Student: How does a nanobody grip a mostly helical surface where aromatic and aliphatic side chains lie among charged lysines and glutamates? The target is a bacterial RNA polymerase sigma-70 region 2 domain-containing protein.

Target sequence: MKIDIQDKELKNYLVTLYFSDDLNETENNFILKNYIQNKDEKERKEKEKILIEGNLKKVINVAIKYRTPELNLIELIREGNKGLIYAVKNWTPDISENFTNYIYWNIEGFILNYIIKKEKELEKK

Starting nanobody: QVQLVESGGGLVQAGGSLRLSCAASGRTFRIARMGWFRQAPGKEREFVAVVDLVIDLTDYAHSVKGRFTISRDNAKNTVYLQMNSLKPEDTAVYYCAVDVLRGGIKLTDYWGQGTQVTVSS

Folding the sequences together gives this model.
């Protein structure tokens, strides 16, 4: 039943995102200008949400490239989403000159960290 | 287990060029990130350059931008570092690495033995 639950969760997630937007570099940069400079915490949280939700498709696209029979896609997506959230919350112009590249680096990084941990557990070392 | 073999190091005068290469072999394993780090005597190992073929991105440390170029031959699992306009501060042992994270989360990674680059004034 857990496998069936995970498959249903994945299907529901993909349906939810099917028609959603995927922000390009220019759109991300526009929102970032209002996010970083905004002193209103409510508006900052709204822009943060837009940046996270508008890049969720990128997480799926990266996670699919790492899918195997041993690596459940929904688990890879969850880890990649953590990477996206981390990147949005921590990006500054000083850390990286390109926000969209920064989120890709972190999405993949969280996925890879998960895979490497899983590999070490399977080796029983 | 991934084995990494660096080559191309040596002694060069300031303003000169070197090309490093690193071949990965061993387990046929997906290798997304290949890159270069360096360590000068008495200093911490620092990032130089990385290329990632899964997300199709490259990045460089600020100190080497415009002078160094990273490239990769996927058929050979080989990464290259073309180093131009070399300066004495580029003197270090250069290490090839795979699966190295940039951007916030450290990965378990594989490192080569290193190749010495010495830039004389």
């Amino acid at each position: 039943m857990k496998i069936d639950i995970q498959d249903k969760e994945l299907k529901n997630y993909l349906v939810t995102l099917y028609f959603s937007d995927d922000l390009n570099e220019t759109e991300n940069n526009f929102i970032l200008k209002n996010y970083i400079q905004n002193k209103d915490e409510k508006e900052r949280k709204e822009k943060e949400k837009i940046l996270i939700e508008g890049n969720l498709k990128k997480v799926i696209n990266v996670a699919i490239k790492y899918r195997t029979p041993e690596l459940n896609l929904i688990e890879l997506i969850r880890e990649g989403n953590k990477g996206l959230i981390y990147a949005v919350k921590n990006w500054t112009p000083d850390i990286s000159e390109n926000f969209t590249n920064y989120i890709y680096w972190n999405i993949e990084g969280f996925i890879l960290n998960y895979i490497i941990k899983k590999e070490k557990e399977l080796e029983k070392k | 287990q991934v084995q990494l073999v660096e080559s191309g190091g040596g002694l060069v005068q300031a303003g000169g060029s070197l090309r490093l290469s690193c071949a990965a072999s061993g387990r046929t394993f997906r290798i997304a990130r290949m890159g270069w780090f360096r360590q000068a005597p008495g200093k911490e190992r620092e990032f130089v350059a990385v290329v990632d073929l899964v997300i199709d991105l490259t990045d460089y440390a600020h100190s080497v931008k415009g002078r160094f170029t990273i490239s990769r031959d996927n058929a050979k699992n080989t990464v290259y570092l073309q180093m131009n306009s070399l300066k004495p501060e580029d003197t270090a042992v250069y290490y090839c690495a795979v699966d190295v994270l940039r951007g916030g989360i450290k990965l378990t990674d594989y490192w080569g033995q290193g190749t010495q680059v010495t830039v004389s004034s």

Tutor: It has to cover the greasy patches without stranding charges away from water. Both the complexes and the binding outcomes we discuss are computed, not measured. Residues are numbered sequentially along each chain, not by an antibody scheme. Every step changes the baseline, the best design so far.

Student: Start with D52E. The binder's Asp52, in CDR2, rests on the target's Trp105, close to the like charge of its Glu108.

Tutor: Predicted affinity is far lower, and no reliable binding position emerges. Glutamate keeps the negative charge and adds a methylene, which may crowd Trp105 or push the two acids closer.

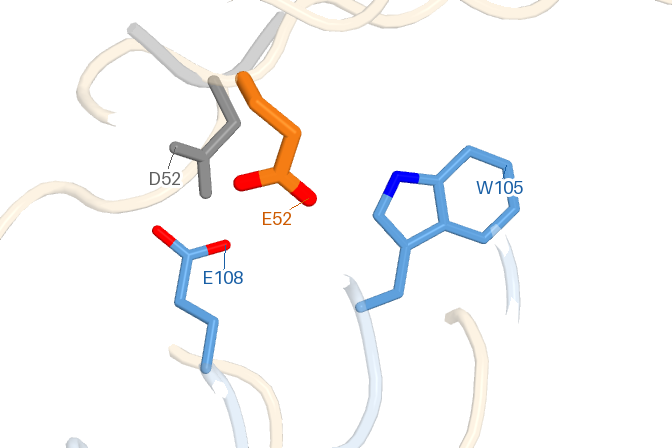
D52E beside target Trp105 and Glu108, with the old side chain gray, the new one orange and target residues blue. Throughout, dashed lines are the polar contacts of just the one model drawn; the description keeps to bonds found in a majority of the models.

Student: What about A32M with I55P? The binder's Ala32 grazes target Tyr66 and Glu108, while its Ile55 packs against Val62, Tyr104, Trp105 and Glu108.

Tutor: The pair is strongly disfavored by the calculation, with no dependable complex. Proline would give up isoleucine's reach and constrain the backbone, but this step cannot separate the two changes.

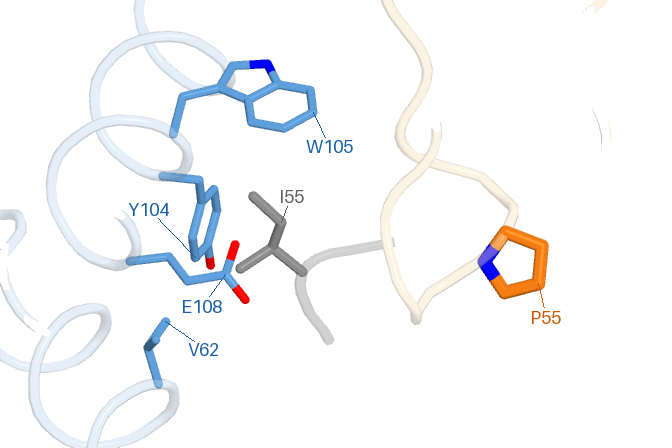
I55P laid onto the earlier pose, with target Val62, Tyr104, Trp105 and Glu108.

Student: And I55P alone, replacing that same well-connected isoleucine?

Tutor: It is predicted to be very harmful, again leaving the placement uncertain. Proline is therefore enough to cause the loss. It lacks a backbone NH and may bend CDR2, besides covering less of the target's hydrophobic patch.

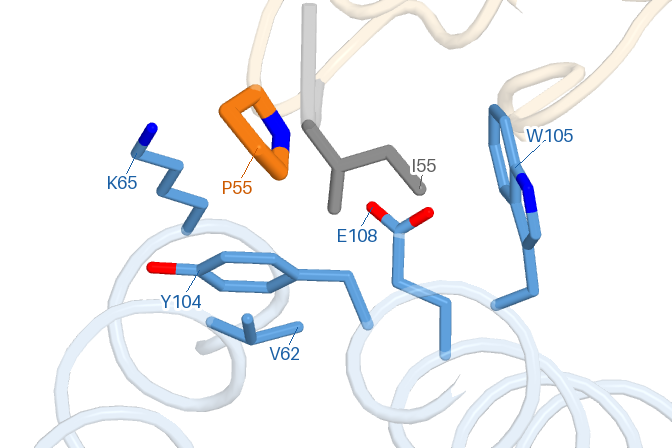
I55P with target Val62, Lys65, Tyr104, Trp105 and Glu108.

Student: Next come A32I and K106R. The binder's Ala32 only brushes target Tyr66 and Glu108, and its Lys106 hardly reaches Asn113.

Tutor: Predicted affinity is higher, so this becomes the baseline. The binder shifts, and its Ile32 and Leu101 both settle against target Tyr66, while Arg106 finds no steady partner. Binder Phe29 leaves Glu119, Ile105 leaves Phe110, and Arg33 loses its hydrogen bond to the Trp105 backbone. Better coverage of the tyrosine may outweigh those losses, though neither change is isolated.

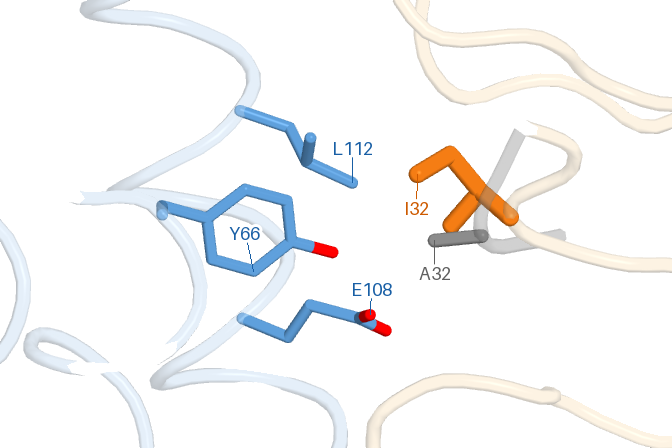
A32I with target Tyr66, Glu108 and Leu112.

Student: Suppose I55P is paired with I105V. The binder's Ile55 still meets target Val62, Tyr104, Trp105 and Glu108, and its Ile105 has no lasting contact.

Tutor: The calculation heavily disfavors this and gives no trustworthy arrangement. The proline could explain that unaided, so we learn little about valine.

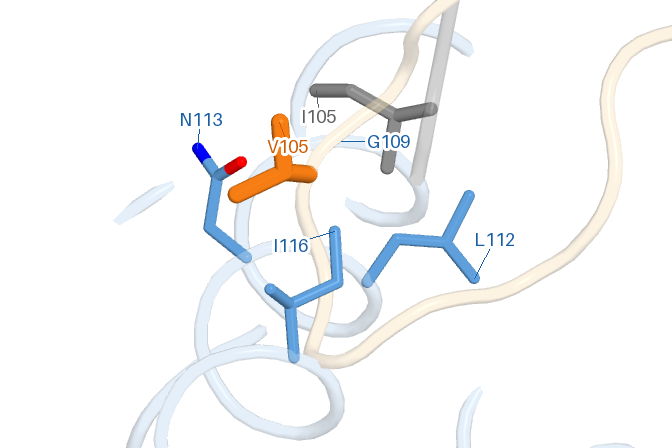
I105V laid onto the earlier pose, with target Gly109, Leu112, Asn113 and Ile116.

Student: How about V50L with I55W? The binder's Val50 lies against target Trp105, which is also part of the patch under Ile55.

Tutor: Predicted affinity drops sharply, and the model cannot place the binder with confidence. Both replacements are hydrophobic but larger, so either might overfill the space around Trp105.

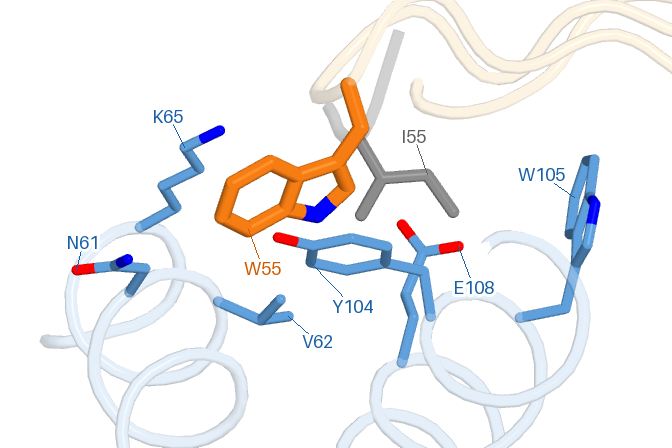
I55W laid onto the earlier pose, with target Asn61, Val62, Lys65, Tyr104, Trp105 and Glu108.

Student: Then L57T and D59W? The binder's Leu57 sits on target Asn101, Tyr104 and Trp105, and its Asp59 just skims Trp105.

Tutor: Together they are predicted to be very harmful, with no well-defined complex. Threonine offers the aromatic rings less nonpolar surface, and a bulky tryptophan may not fit at 59. Either could be responsible.

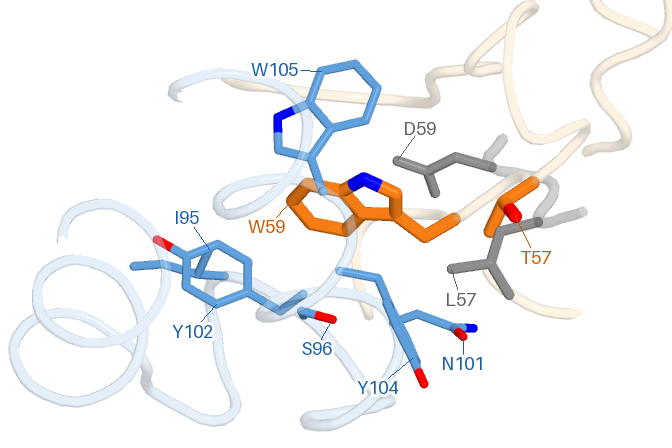
L57T and D59W with target Ile95, Ser96, Asn101, Tyr102, Tyr104 and Trp105.

Student: What of L57E with L101T? The binder's Leu57 has those same partners, and its Leu101 leans on target Tyr66.

Tutor: Predicted affinity is much lower, and the docking is unresolved. Two leucines that cover aromatic rings become polar at once. Burying glutamate would probably be costly, but the threonine may contribute too.

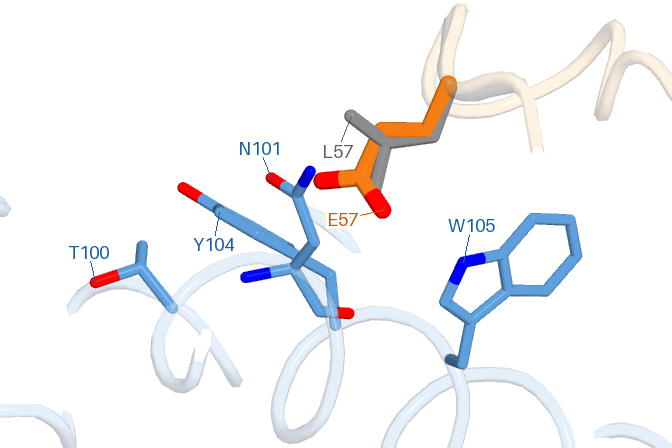
L57E laid onto the earlier pose, with target Thr100, Asn101, Tyr104 and Trp105.

Student: Now R33V and D59V. The binder's Arg33 lies against target Trp105, which its Asp59 only grazes.

Tutor: These are strongly disfavored by the calculation, and no credible binding position results. Valine lacks arginine's reach and the positive charge that suits an aromatic face near a glutamate. That is a plausible cause, although the change at 59 clouds it.

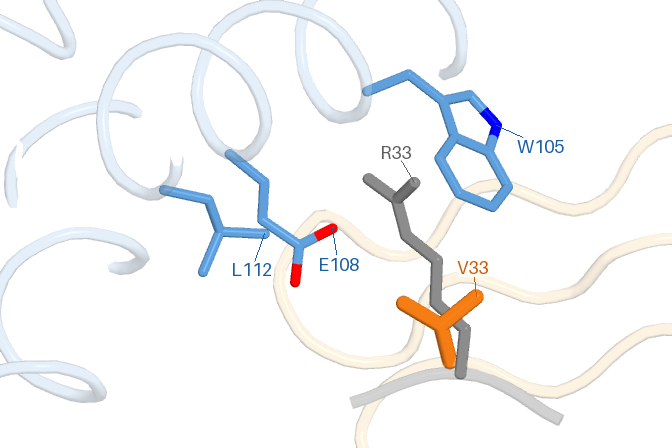
R33V laid onto the earlier pose, with target Trp105, Glu108 and Leu112.

Student: Consider I32Y with V50T. The binder's Ile32 contacts target Tyr66, and its Val50 contacts Trp105.

Tutor: The combination is predicted to be very harmful. Both new residues keep those partners, but the binder moves. Its Arg27 and Asp109 form salt bridges with target Glu119 and Lys120, and Arg33 regains its hydrogen bond to the Trp105 backbone. Meanwhile binder Arg30 loses its bond to the Lys65 backbone, Ile55 leaves Glu108, and Leu101 leaves Tyr66. The new salt bridges apparently cannot make up for the disturbed fit.

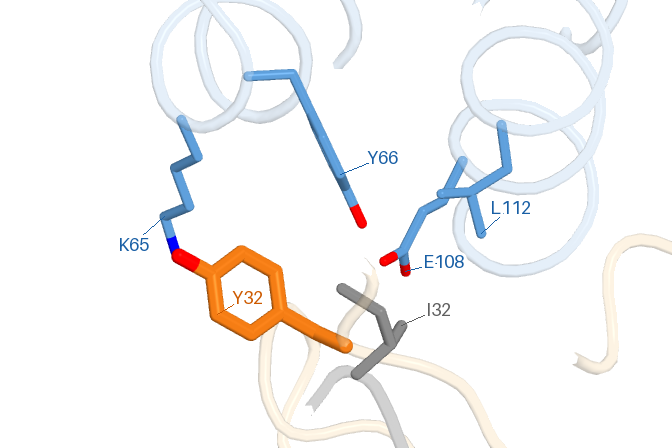
I32Y with target Lys65, Tyr66, Glu108 and Leu112.

Student: What does I105L do? The binder's Ile105, in CDR3, has no steady contact with the target.

Tutor: It is predicted to be helpful and is carried into the baseline. Leu105 packs against target Leu71, Lys118 and Glu119. Leucine is the same size as isoleucine but branches farther from the backbone, which may let it reach Leu71 and the nonpolar stems of the charged residues.

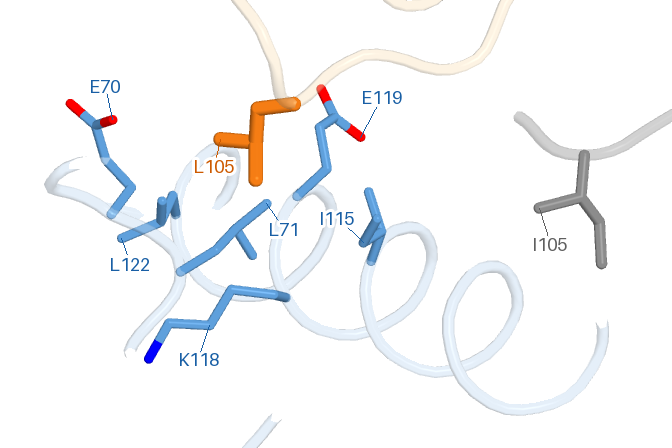
I105L with the old binder laid onto the new pose, beside target Glu70, Leu71, Ile115, Lys118, Glu119 and Leu122.

Student: And D52S? The binder's Asp52 still sits against target Trp105 and near Glu108.

Tutor: That is predicted to be harmless, with no clear gain, so the baseline keeps aspartate. Ser52 stays on Trp105 and hydrogen bonds to Glu108, while binder Ile32 picks up Leu112 and Val50 picks up Trp105. The contacts don't explain why removing the repulsion brings no benefit.

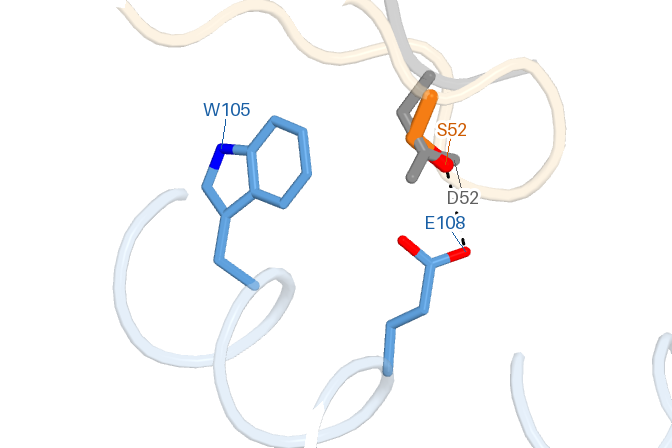
D52S with target Trp105 and Glu108.

Student: Take I55Y with R106N. The binder's Ile55 covers target Val62, Tyr104, Trp105 and Glu108, and its Arg106 now packs against Glu119 and forms a salt bridge with it.

Tutor: Predicted affinity falls steeply, with no convincing complex. Tyrosine may be too bulky at 55, and the short, neutral asparagine cannot keep the salt bridge. Their shares are unknown.

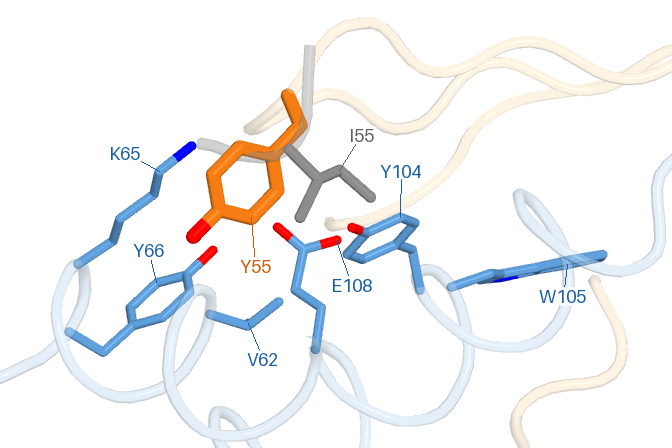
I55Y with target Val62, Lys65, Tyr66, Tyr104, Trp105 and Glu108.

Student: What about L101F and L107V? The binder's Leu101 touches target Tyr66 and Ile115, and its Leu107 touches Ile116.

Tutor: The calculation disfavors them, though less severely than the earlier losses. Phe101 keeps only Ile115, Val107 has no stable contact, and binder Arg106 loses its salt bridge to Glu119. Leucine's length and shape seem to suit this stretch, although the changes are not separated.

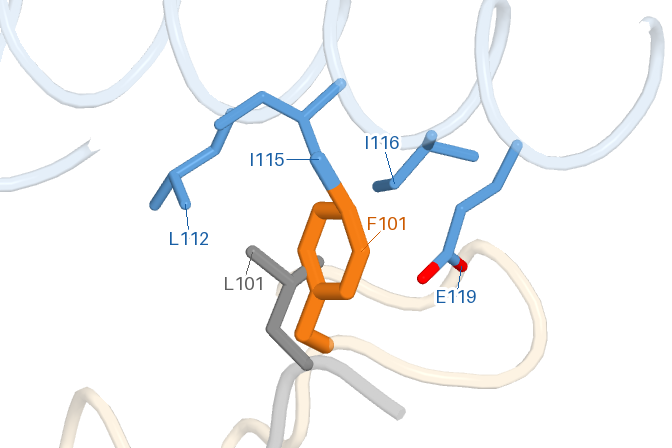
L101F with the old binder laid onto the new pose, beside target Leu112, Ile115, Ile116 and Glu119.

Student: Next, V54Y with L107F. The binder's Val54 packs against target Lys65 and Tyr66 and hydrogen bonds to Lys65 through its backbone. Its Leu107 rests on Ile116.

Tutor: Predicted affinity is far lower. Tyr54 preserves valine's contacts, but the binder shifts and Phe107 finds no lasting partner. Binder Leu105 leaves target Leu71, and Arg106 loses Glu119 altogether. One or both rings may be prying CDR3 out of place.

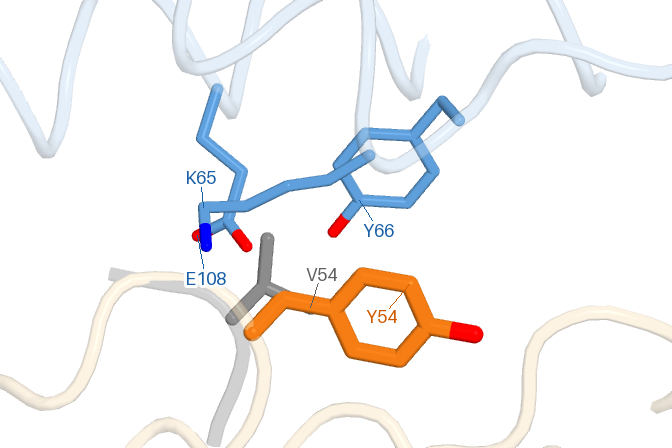
V54Y with target Lys65, Tyr66 and Glu108.

Student: And R30L with V54M? The binder's Arg30 hydrogen bonds to the backbone of target Lys65, while Val54 holds Lys65 and Tyr66 as before.

Tutor: They are predicted to be very harmful. Met54 keeps the local contacts, but leucine's side chain cannot hydrogen bond, and Leu30 loses steady contact. As the binder moves, its Ile32 trades target Tyr66 for Leu112 and Arg33 gains a salt bridge to Glu108, while Leu105 loses Leu71 and Arg106 stops packing on Glu119. The missing anchor at 30 or the longer side chain at 54 could drive that movement.

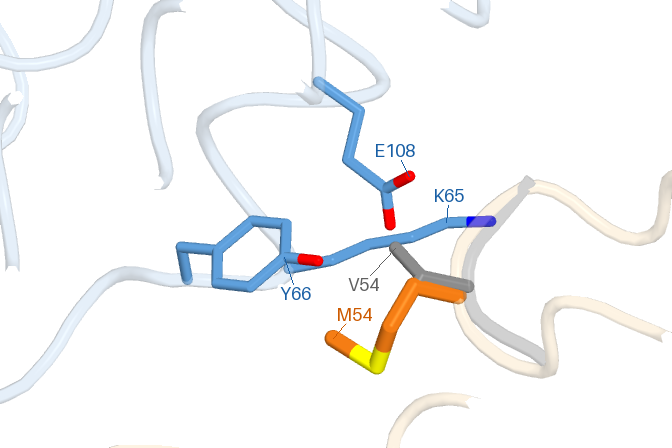
V54M with target Lys65, Tyr66 and Glu108.

Student: How do D99L and G103R fare? Neither the binder's Asp99 nor its Gly103 has a steady target contact.

Tutor: The pair is favored by the calculation and joins the baseline. Leu99 only brushes target Leu112, and Arg103 has no consistent partner. Elsewhere, binder Arg33 gains packing on Trp105 and a salt bridge with Glu108, and Val50 gains packing on Trp105. The effect may be indirect: removing an acid might free Arg33, or the loop might settle differently. Neither change can be credited alone.

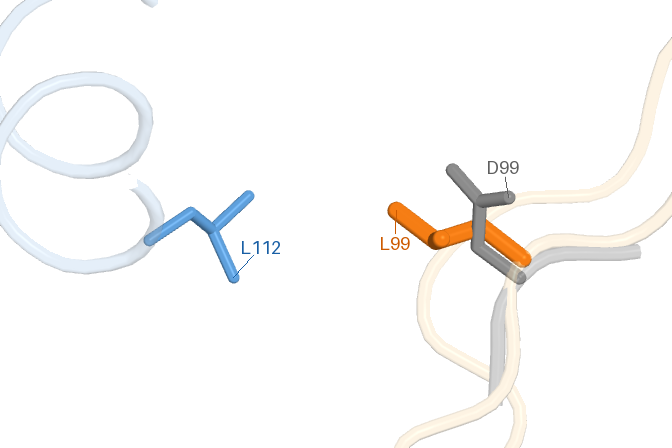
D99L with target Leu112.

Student: What happens with D52Q? The binder's Asp52 remains against target Trp105, with Glu108 close by.

Tutor: Predicted affinity is much lower. Gln52 keeps Trp105 and hydrogen bonds to Glu108. Binder Gly104 gains a backbone hydrogen bond to Glu70, and Leu105 adds Thr68 and Ile115. However, binder Arg33 and Val50 come off Trp105, and Leu101 comes off Tyr66. Since glutamate also fares badly and serine is tolerated, length seems to matter more than charge here.

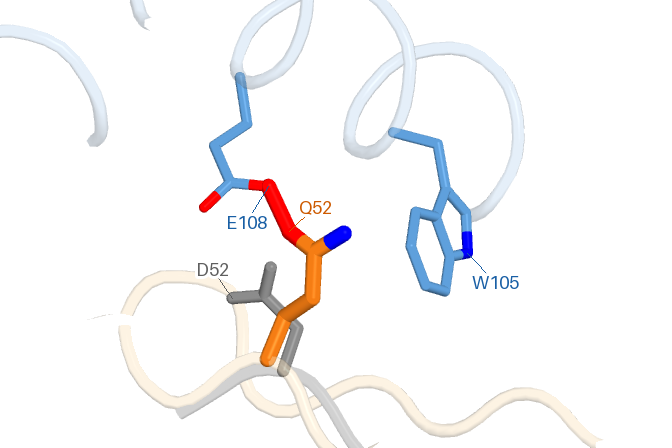
D52Q with target Trp105 and Glu108.

Student: Which design comes out best overall?

Tutor: The one carrying A32I, D99L, G103R, I105L and K106R. Its modelled interface is confident, and its predicted affinity is far higher than the starting nanobody's.

Final sequence: QVQLVESGGGLVQAGGSLRLSCAASGRTFRIIRMGWFRQAPGKEREFVAVVDLVIDLTDYAHSVKGRFTISRDNAKNTVYLQMNSLKPEDTAVYYCAVLVLRRGLRLTDYWGQGTQVTVSS

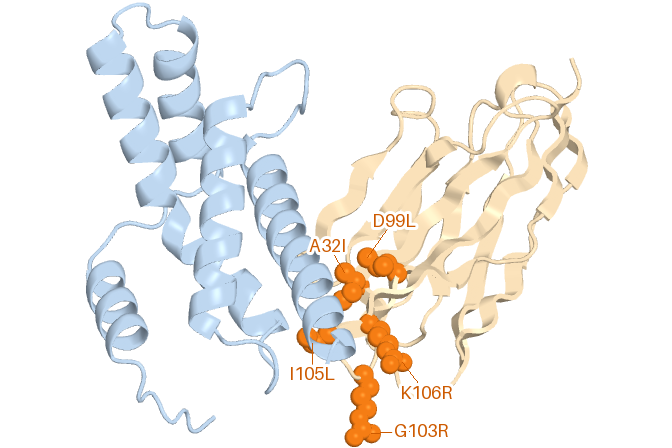
The whole final complex, with the target pale blue, the binder pale orange and side chains that differ from the start as orange spheres.

Student: So what does this target want from a binder?

Tutor: The predictions favor a snug cover over target Trp105 and Tyr104, built from the binder's aliphatic Val50, Ile55 and Leu57. Binder Arg33 adds packing on Trp105 and a salt bridge to Glu108, and position 52 should stay short, as aspartate or serine. Target Tyr66 is covered by the binder's Ile32, Val54 and Leu101, while Arg30 and the Val54 backbone hydrogen bond to target Lys65.

In CDR3, the clearest preference is leucine over isoleucine at 105, reaching target Leu71, Lys118, Glu119 and Leu122. Binder Arg106 pairs with Glu119, and Leu107 covers Leu112, Ile115 and Ile116. Leu99 and Arg103 are favored as a pair despite little direct contact.

The predictions argue most directly against proline at binder position 55 and against glutamate or glutamine at 52. With less certainty, because the changes come in pairs, they also discourage large rings in place of the aliphatic contacts, polar residues at 57 and 101, and removing the arginines at 30, 33 and 106. An added hydrogen bond or salt bridge seems a poor trade when it disturbs the packing on the target's aromatic residues.